User: The target is a bacterial YlbF family regulator.

Target sequence: MTTLSPEIEQAARTLGQALRANPAVQAYLEAAQRVAADPEAADLEKQLYATYEALIARQQKGEQIPREEVEAFYALRDRFFSHPVVQERENALQPLKSLFLEAGVELSAPLGVDYTTLAQKG

Starting binder: LRLRSIFLPRYIEALLDAQEQFDEVVEEGREAGDEEAIEEAVEEYSDLYANLWSQVMEEFEEWGDQ

The predicted pose of the binder on its target:
Amino acid sequence: MTTLSPEIEQAARTLGQALRANPAVQAYLEAAQRVAADPEAADLEKQLYATYEALIARQQKGEQIPREEVEAFYALRDRFFSHPVVQERENALQPLKSLFLEAGVELSAPLGVDYTTLAQKG
Amino acid sequence: LRLRSIFLPRYIEALLDAQEQFDEVVEEGREAGDEEAIEEAVEEYSDLYANLWSQVMEEFEEWGDQ
Repeated sequence: MTTLSPEIEQAARTLGQALRANPAVQAYLEAAQRVAADPEAADLEKQLYATYEALIARQQKGEQIPREEVEAFYALRDRFFSHPVVQERENALQPLKSLFLEAGVELSAPLGVDYTTLAQKG
Repeated sequence: LRLRSIFLPRYIEALLDAQEQFDEVVEEGREAGDEEAIEEAVEEYSDLYANLWSQVMEEFEEWGDQ
């Protein structure tokens, strides 16, 4: 039985149109594109992900990560987030948080899930 | 080892891509009168979106906790 399917379909389509057209989403995507297009910022992000993944894999094997390597990781993270284009992407994230909270409320009734409470799981 | 929400861009991109794919499948299904394809898309979207949404909101909470 699909008596809720048309309501979910319509809510999801309305959400998709609103997200793609929303100025905050467009501003975020433009800022994210500038990070990807900036050779220095893109390289730092690639290094940050690769370093994180390598360190997590070693921790999962039971290795203790030397303090110097942990400190180097945090220095790389700080360098990345201090980059001007990265800071612009960070600034664009605040309006998205509010938007996604509103979108979660709109989807909760049709989907039968309270998306706003899922983020509070500790 | 603590990350300052470096995965947030990845989860946001995945959520927006899932929304786009859903919109395409539903539009094609409506044009073809394929109600079963629409129902499958809605079910798949519901499961995927709830998971991605939860991840995005968790990352936003960590992001704000800096």

All structures and binding effects here are computed estimates that only experiments could confirm.

The first mutant is I6L. Binder I6 rests against target L48, Y49 and F81, with a backbone hydrogen bond to Y49. What happens?

Model: Computed binding holds steady, so the starting design remains the current lead. Leucine keeps the hydrogen bond and trades target F81 for Y52, suggesting that either hydrophobic shape fits.

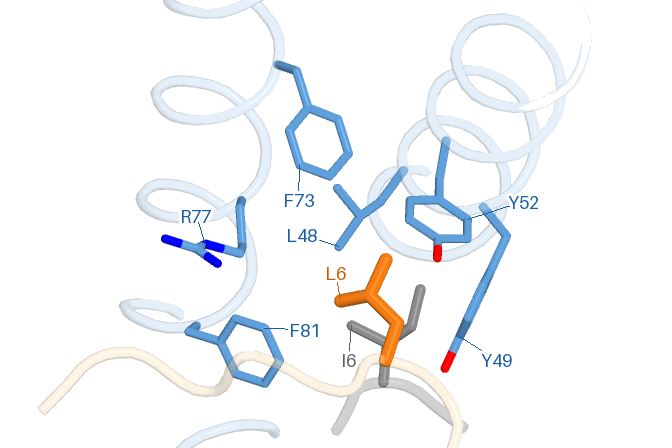
I6L beside target L48, Y49, Y52 and F81, with the old side chain gray, the new one orange and target residues blue. The close-ups each come from a single predicted structure, whose polar contacts are dashed; some don't hold up in repeat predictions, and the text doesn't count them.

User: What about R4Y, I12V and F60M? R4 touches target F81, I12 meets Y28 and F100, and F60 lies against L93, L96, K97 and F100.

Model: Computed binding goes down, and no reliable pose emerges. Trimming I12 and removing the F60 ring may loosen hydrophobic packing, but the effects cannot be separated.

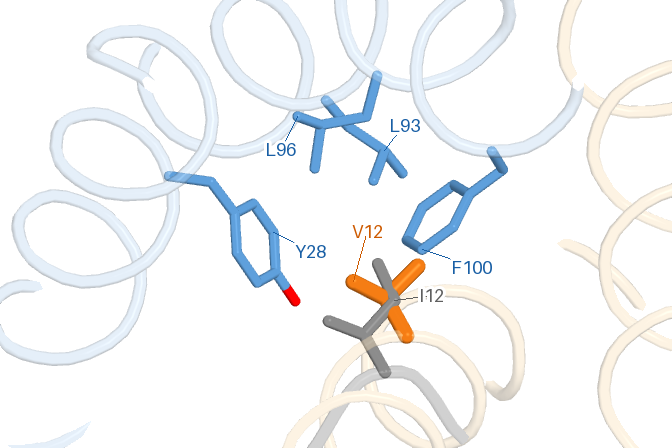
I12V with target Y28, L96 and F100.

User: And P9E, R10E and E13A? P9 touches target R89, R10 touches target Y49, and E13 has no stable partner.

Model: This mutant goes down in computed binding, with its placement uncertain. Possibly the first helix needs proline near its start, or glutamate at binder position 10 repels target E53.

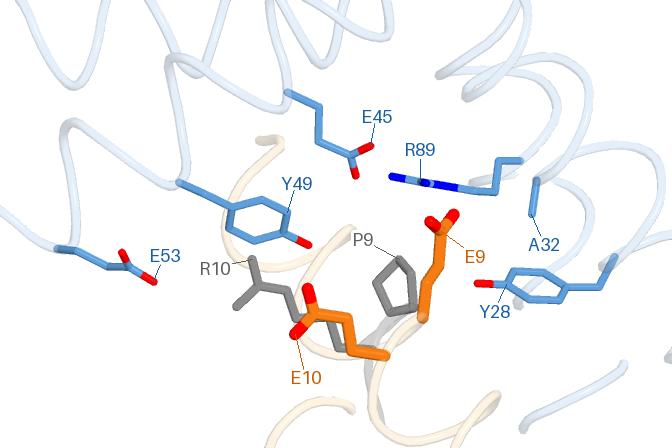
P9E and R10E, overlaid on the earlier pose, near target Y49, E53 and R89.

User: How do L3D and F60W fare? L3 contacts target Y52 and F73, while F60 sits on the patch around target L96.

Model: Computed binding is about level, and neither edit is kept. D3 swaps aromatic neighbors for a salt bridge with target R77, perhaps an even trade. W60 still covers target L96, K97 and F100, so a larger ring seems tolerated.

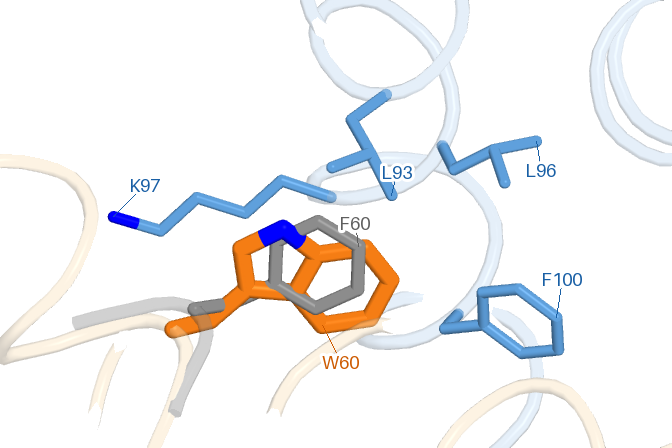
F60W against target L93, L96, K97 and F100.

User: L15I and D17E alter binder residues with no steady hold on the target. Do they matter?

Model: Computed binding hardly moves, and the current lead stays. Neither replacement finds a partner, as might be expected of conservative edits outside the contact surface.

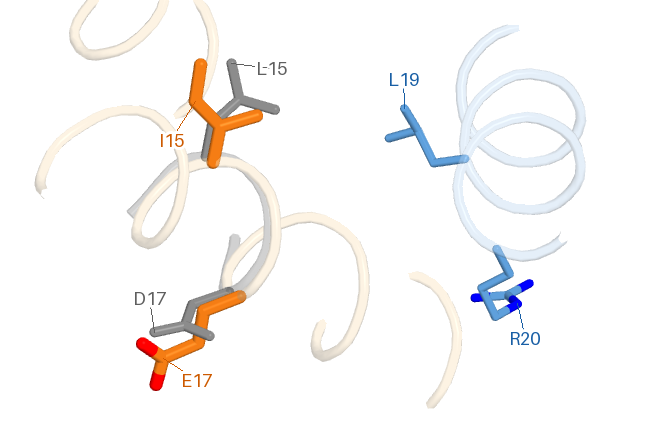
L15I and D17E near target L19 and R20.

User: Next are R4W and V42H. R4 lies on target F81, and V42 on target I8 and E9.

Model: Down goes computed binding, leaving no dependable pose. Both replacements are bulkier and might crowd the interface, though either could be responsible.

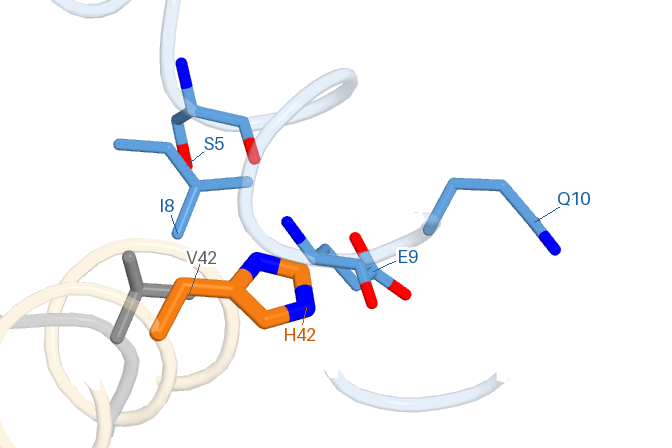
V42H, overlaid on the earlier pose, near target I8 and E9.

User: What of I12S with E27F? I12 nestles against target Y28 and F100, and E27 makes no lasting contact.

Model: The pair sends computed binding down, and the pose becomes uncertain. As with the valine mutant, shrinking I12 may leave a hydrophobic gap, although both mutants carry other edits.

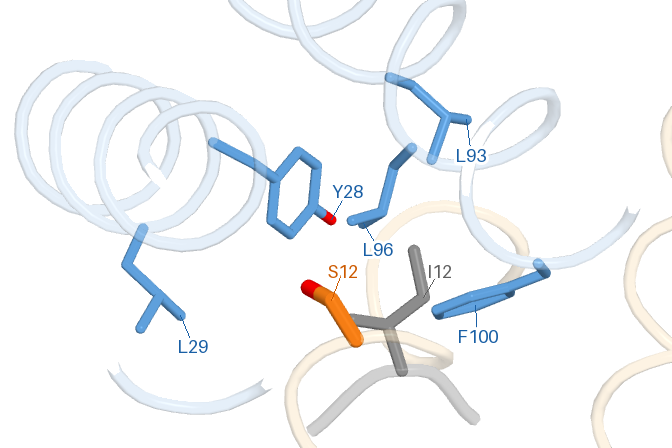
I12S with target Y28, L96 and F100.

User: And D23E alone? D23 only grazes target A12, R13 and G16.

Model: Computed binding is essentially unchanged, so the edit is left behind. The longer side chain forms a salt bridge with target R20, but exposure to water may make that worth little.

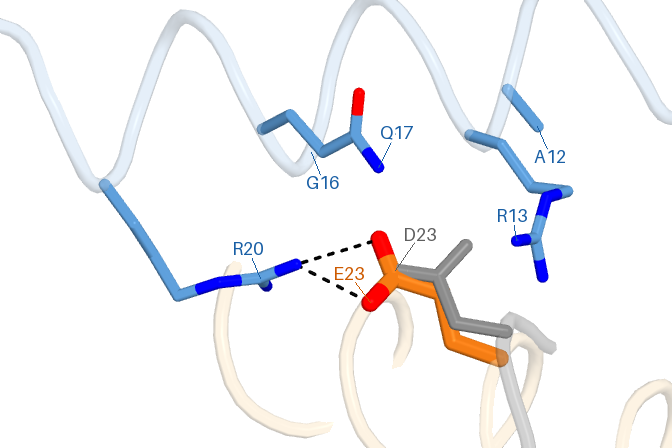
D23E near target R13, G16 and R20.

User: Consider L16Q, I38F and F60M. L16 touches target L19 and L29, I38 brushes target E9, and F60 covers the L96 patch.

Model: Computed binding goes down, without a trustworthy pose. Polar glutamine probably suits the target's leucines poorly. F60M also recurs in a declining mutant, but again in company.

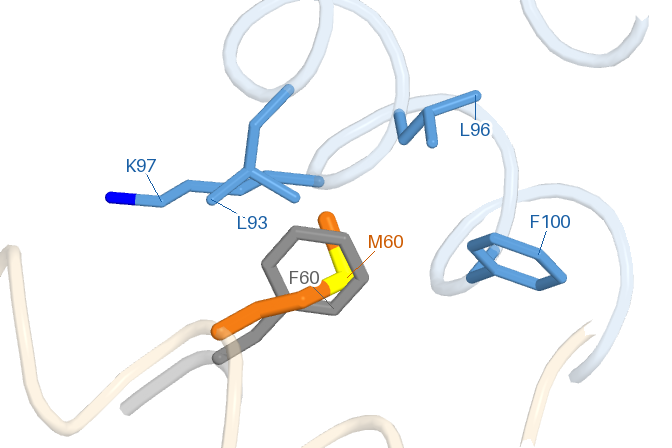
F60M against target L93, L96, K97 and F100.

User: What does R30Y do? R30 forms a salt bridge with target E9 and sits near target R13.

Model: Computed binding goes up, making this the current lead. Tyrosine settles against target L4. Gaining nonpolar contact and relieving repulsion from target R13 plausibly outweigh the lost bridge.

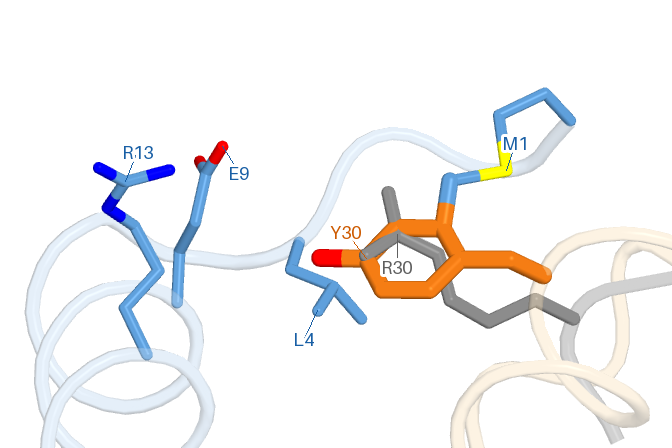
R30Y near target L4, E9 and R13.

User: Now take R2H, L3F and I6L. R2 skims target F73, Y74 and R77, L3 meets Y52 and F73, and I6 meets L48 and Y49.

Model: Together they bring computed binding down. H2 has no steady partner, F3 keeps the same neighbors, and L6 adds target Y52, while binder L1 loses Y52 and Y74. Since I6L was neutral earlier, the other edits are likelier causes.

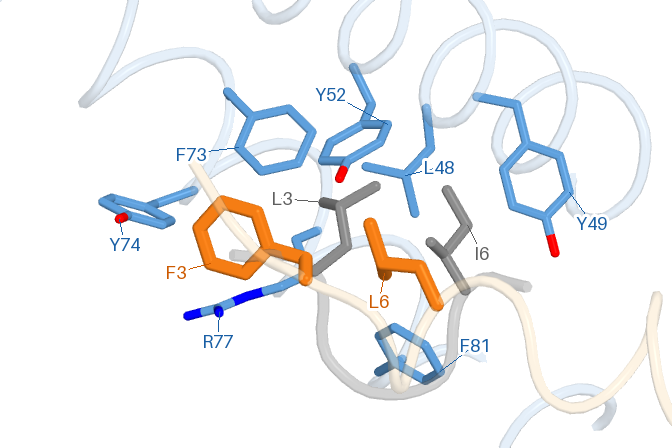
I6L and L3F among target L48, Y49, Y52 and F73.

User: How about Y30R, D47P and G64D? Y30 leans on target L4, while D47 and G64 lack steady contacts.

Model: Up goes computed binding, and this becomes the current lead. The restored R30 barely reaches target E9, P47 has no partner, and D64 forms a salt bridge with target K97. That bridge is a plausible contributor, though proline could also reshape the second helix.

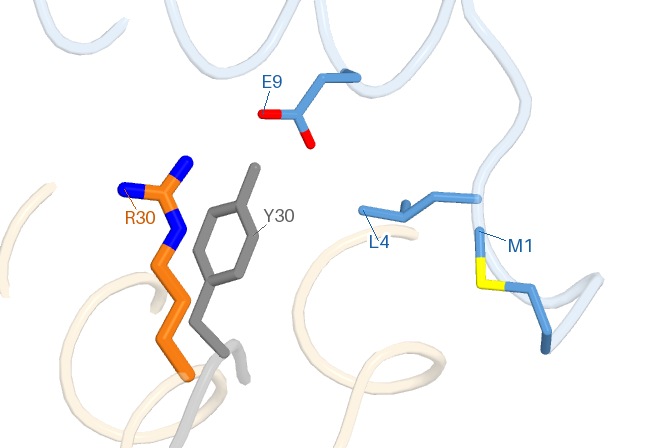
Y30R near target L4 and E9.

User: And F7Y with E39Q? F7 lies against target Y49 and Y52, and E39 against target I8.

Model: Computed binding goes up, so both join the current lead. Y7 keeps its aromatic neighbors and adds a hydrogen bond to target E53, while Q39 stays on target I8. The new hydroxyl may help, as may removing a charge beside a hydrophobic residue.

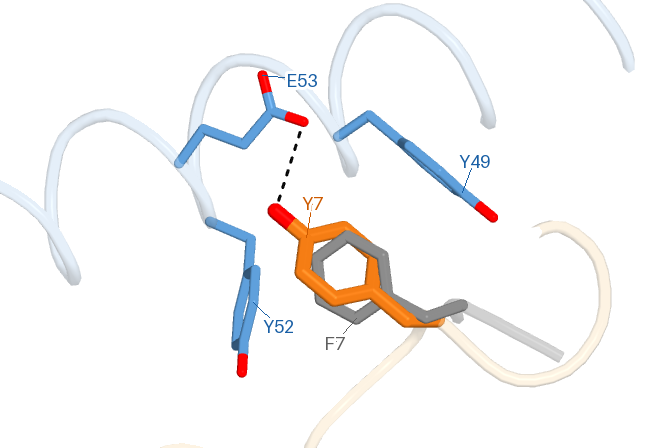
F7Y with target Y49, Y52 and E53.

User: What about L3F and W53I? L3 now touches target Y52, L55, I56, V70 and F73. W53 spans target L19, F100, A103, G104, L107 and Y115.

Model: Computed binding goes down sharply. I53 retains only target Y115, and F3 gives up target L55, I56 and V70 while gaining Y74. Isoleucine probably cannot fill the hollow that tryptophan occupies, though L3F may share the cost.

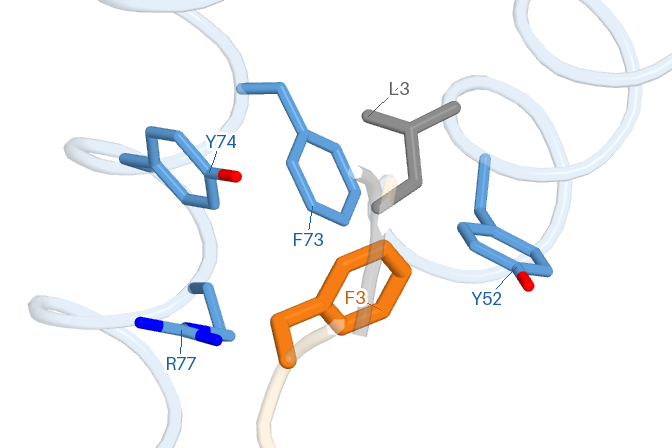
L3F, with the old binder overlaid on the new pose, near target Y52, F73 and Y74.

User: Then come Y49M, V56I and M57L. Binder Y49 touches target L15, V56 touches F100, and M57 touches F100 and L101.

Model: The result is a large step down in computed binding. M49 loses its hold, whereas I56 and L57 keep their partners and L57 adds target T116. Losing the tyrosine ring may matter, as may branched side chains fitting differently around target F100.

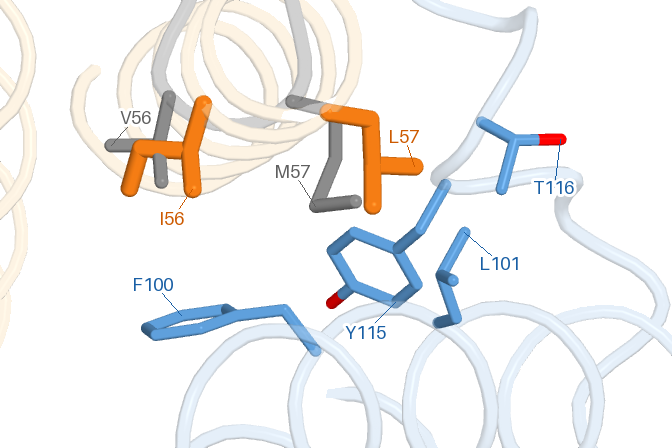
M57L and V56I near target F100, L101 and T116.

User: What follows from E20K, V42T and W63Q? E20 pairs with target R20, and V42 touches target A11 and A12. W63 hydrogen-bonds to target E90 and lies along L93, Q94 and K97.

Model: Computed binding goes far down, with no credible pose. Lysine likely repels target R20, while the other edits remove hydrophobic surface.

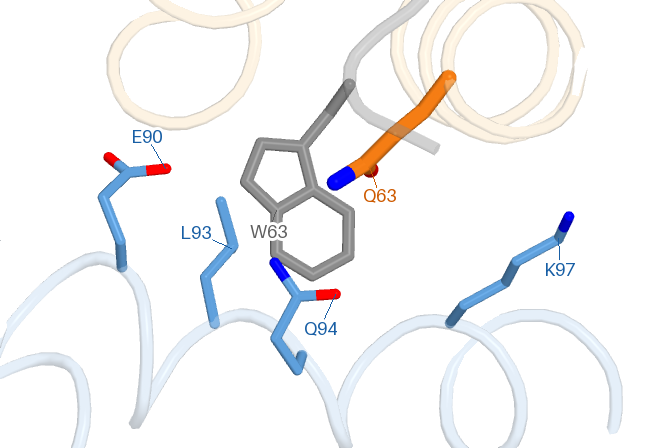
W63Q with target E90, L93, Q94 and K97.

User: And E20K with E27D? E20 has its salt bridge to target R20, and E27 has no regular partner.

Model: This takes computed binding down. K20 scarcely meets target R20, and binder D17 loses its bridge to that arginine too. D27 pairs with target R13, apparently without compensating. Both E20K mutants suggest that target R20 prefers acidic neighbors.

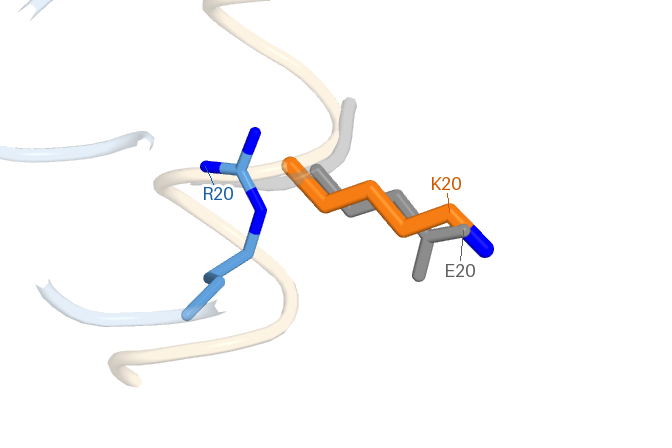
E20K beside target R20.

User: How do L3F and E59A fare? L3 occupies the pocket around target Y52 and F73, and E59 lacks a steady contact.

Model: Computed binding goes down. F3 leaves target L55, I56 and V70 for R77 and F81, and binder R2 and R4 lose backbone hydrogen bonds to target Y74. A59 remains unengaged. Every L3F mutant declines, hinting that the ring displaces the loop, though it never appears alone.

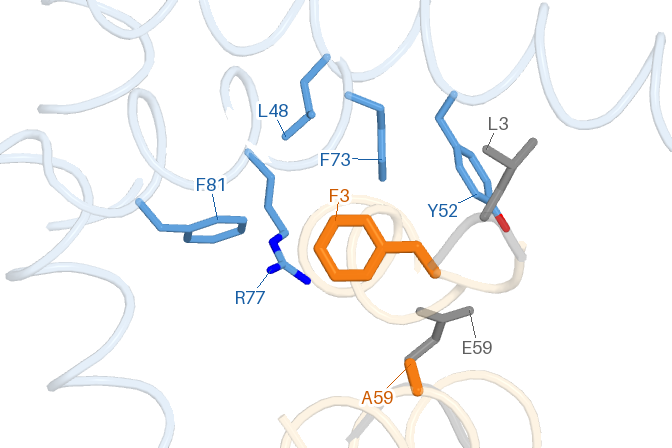
L3F and E59A, with the old binder overlaid on the new pose, and target Y52, F73, R77 and F81.

User: Which design is best overall?

Model: The one carrying F7Y, E39Q, D47P and G64D, with a confidently modelled interface and computed binding far above the start.

Final binder: LRLRSIYLPRYIEALLDAQEQFDEVVEEGREAGDEEAIQEAVEEYSPLYANLWSQVMEEFEEWDDQ

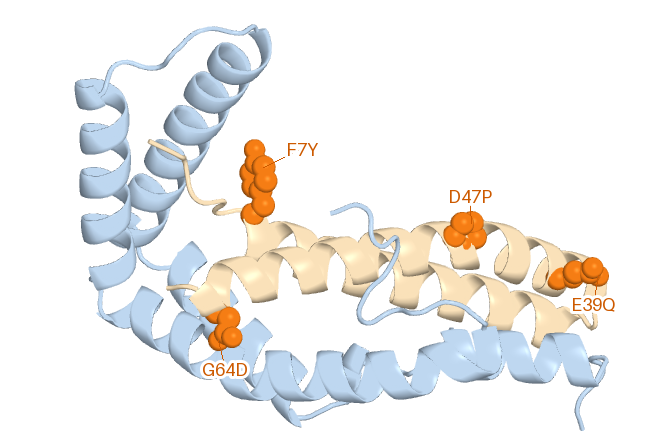
The final complex, with the target pale blue, the binder pale orange and side chains that differ from the start as orange spheres.

User: What does this target want from a binder?

Model: The predictions favor broad hydrophobic coverage around target F100, supplied by binder W53, V56, M57 and an aromatic residue at 60. Binder I12 and L16 extend it toward target Y28 and L29, Y49 covers target L15, and W63 lies along target L93. Near target Y49 and Y52, they favor leucine at binder position 3, isoleucine or leucine at 6, and a tyrosine at 7 that reaches target E53. Acidic residues at binder positions 20 and 64 complement target R20 and K97, although an extra salt bridge does not always help.

Most of this evidence comes from combined edits. With that caution, the predictions argue against shrinking binder I12 or W53, removing the rings at 49, 60 or 63, making 16 or 42 polar, and placing phenylalanine at 3 or lysine at 20.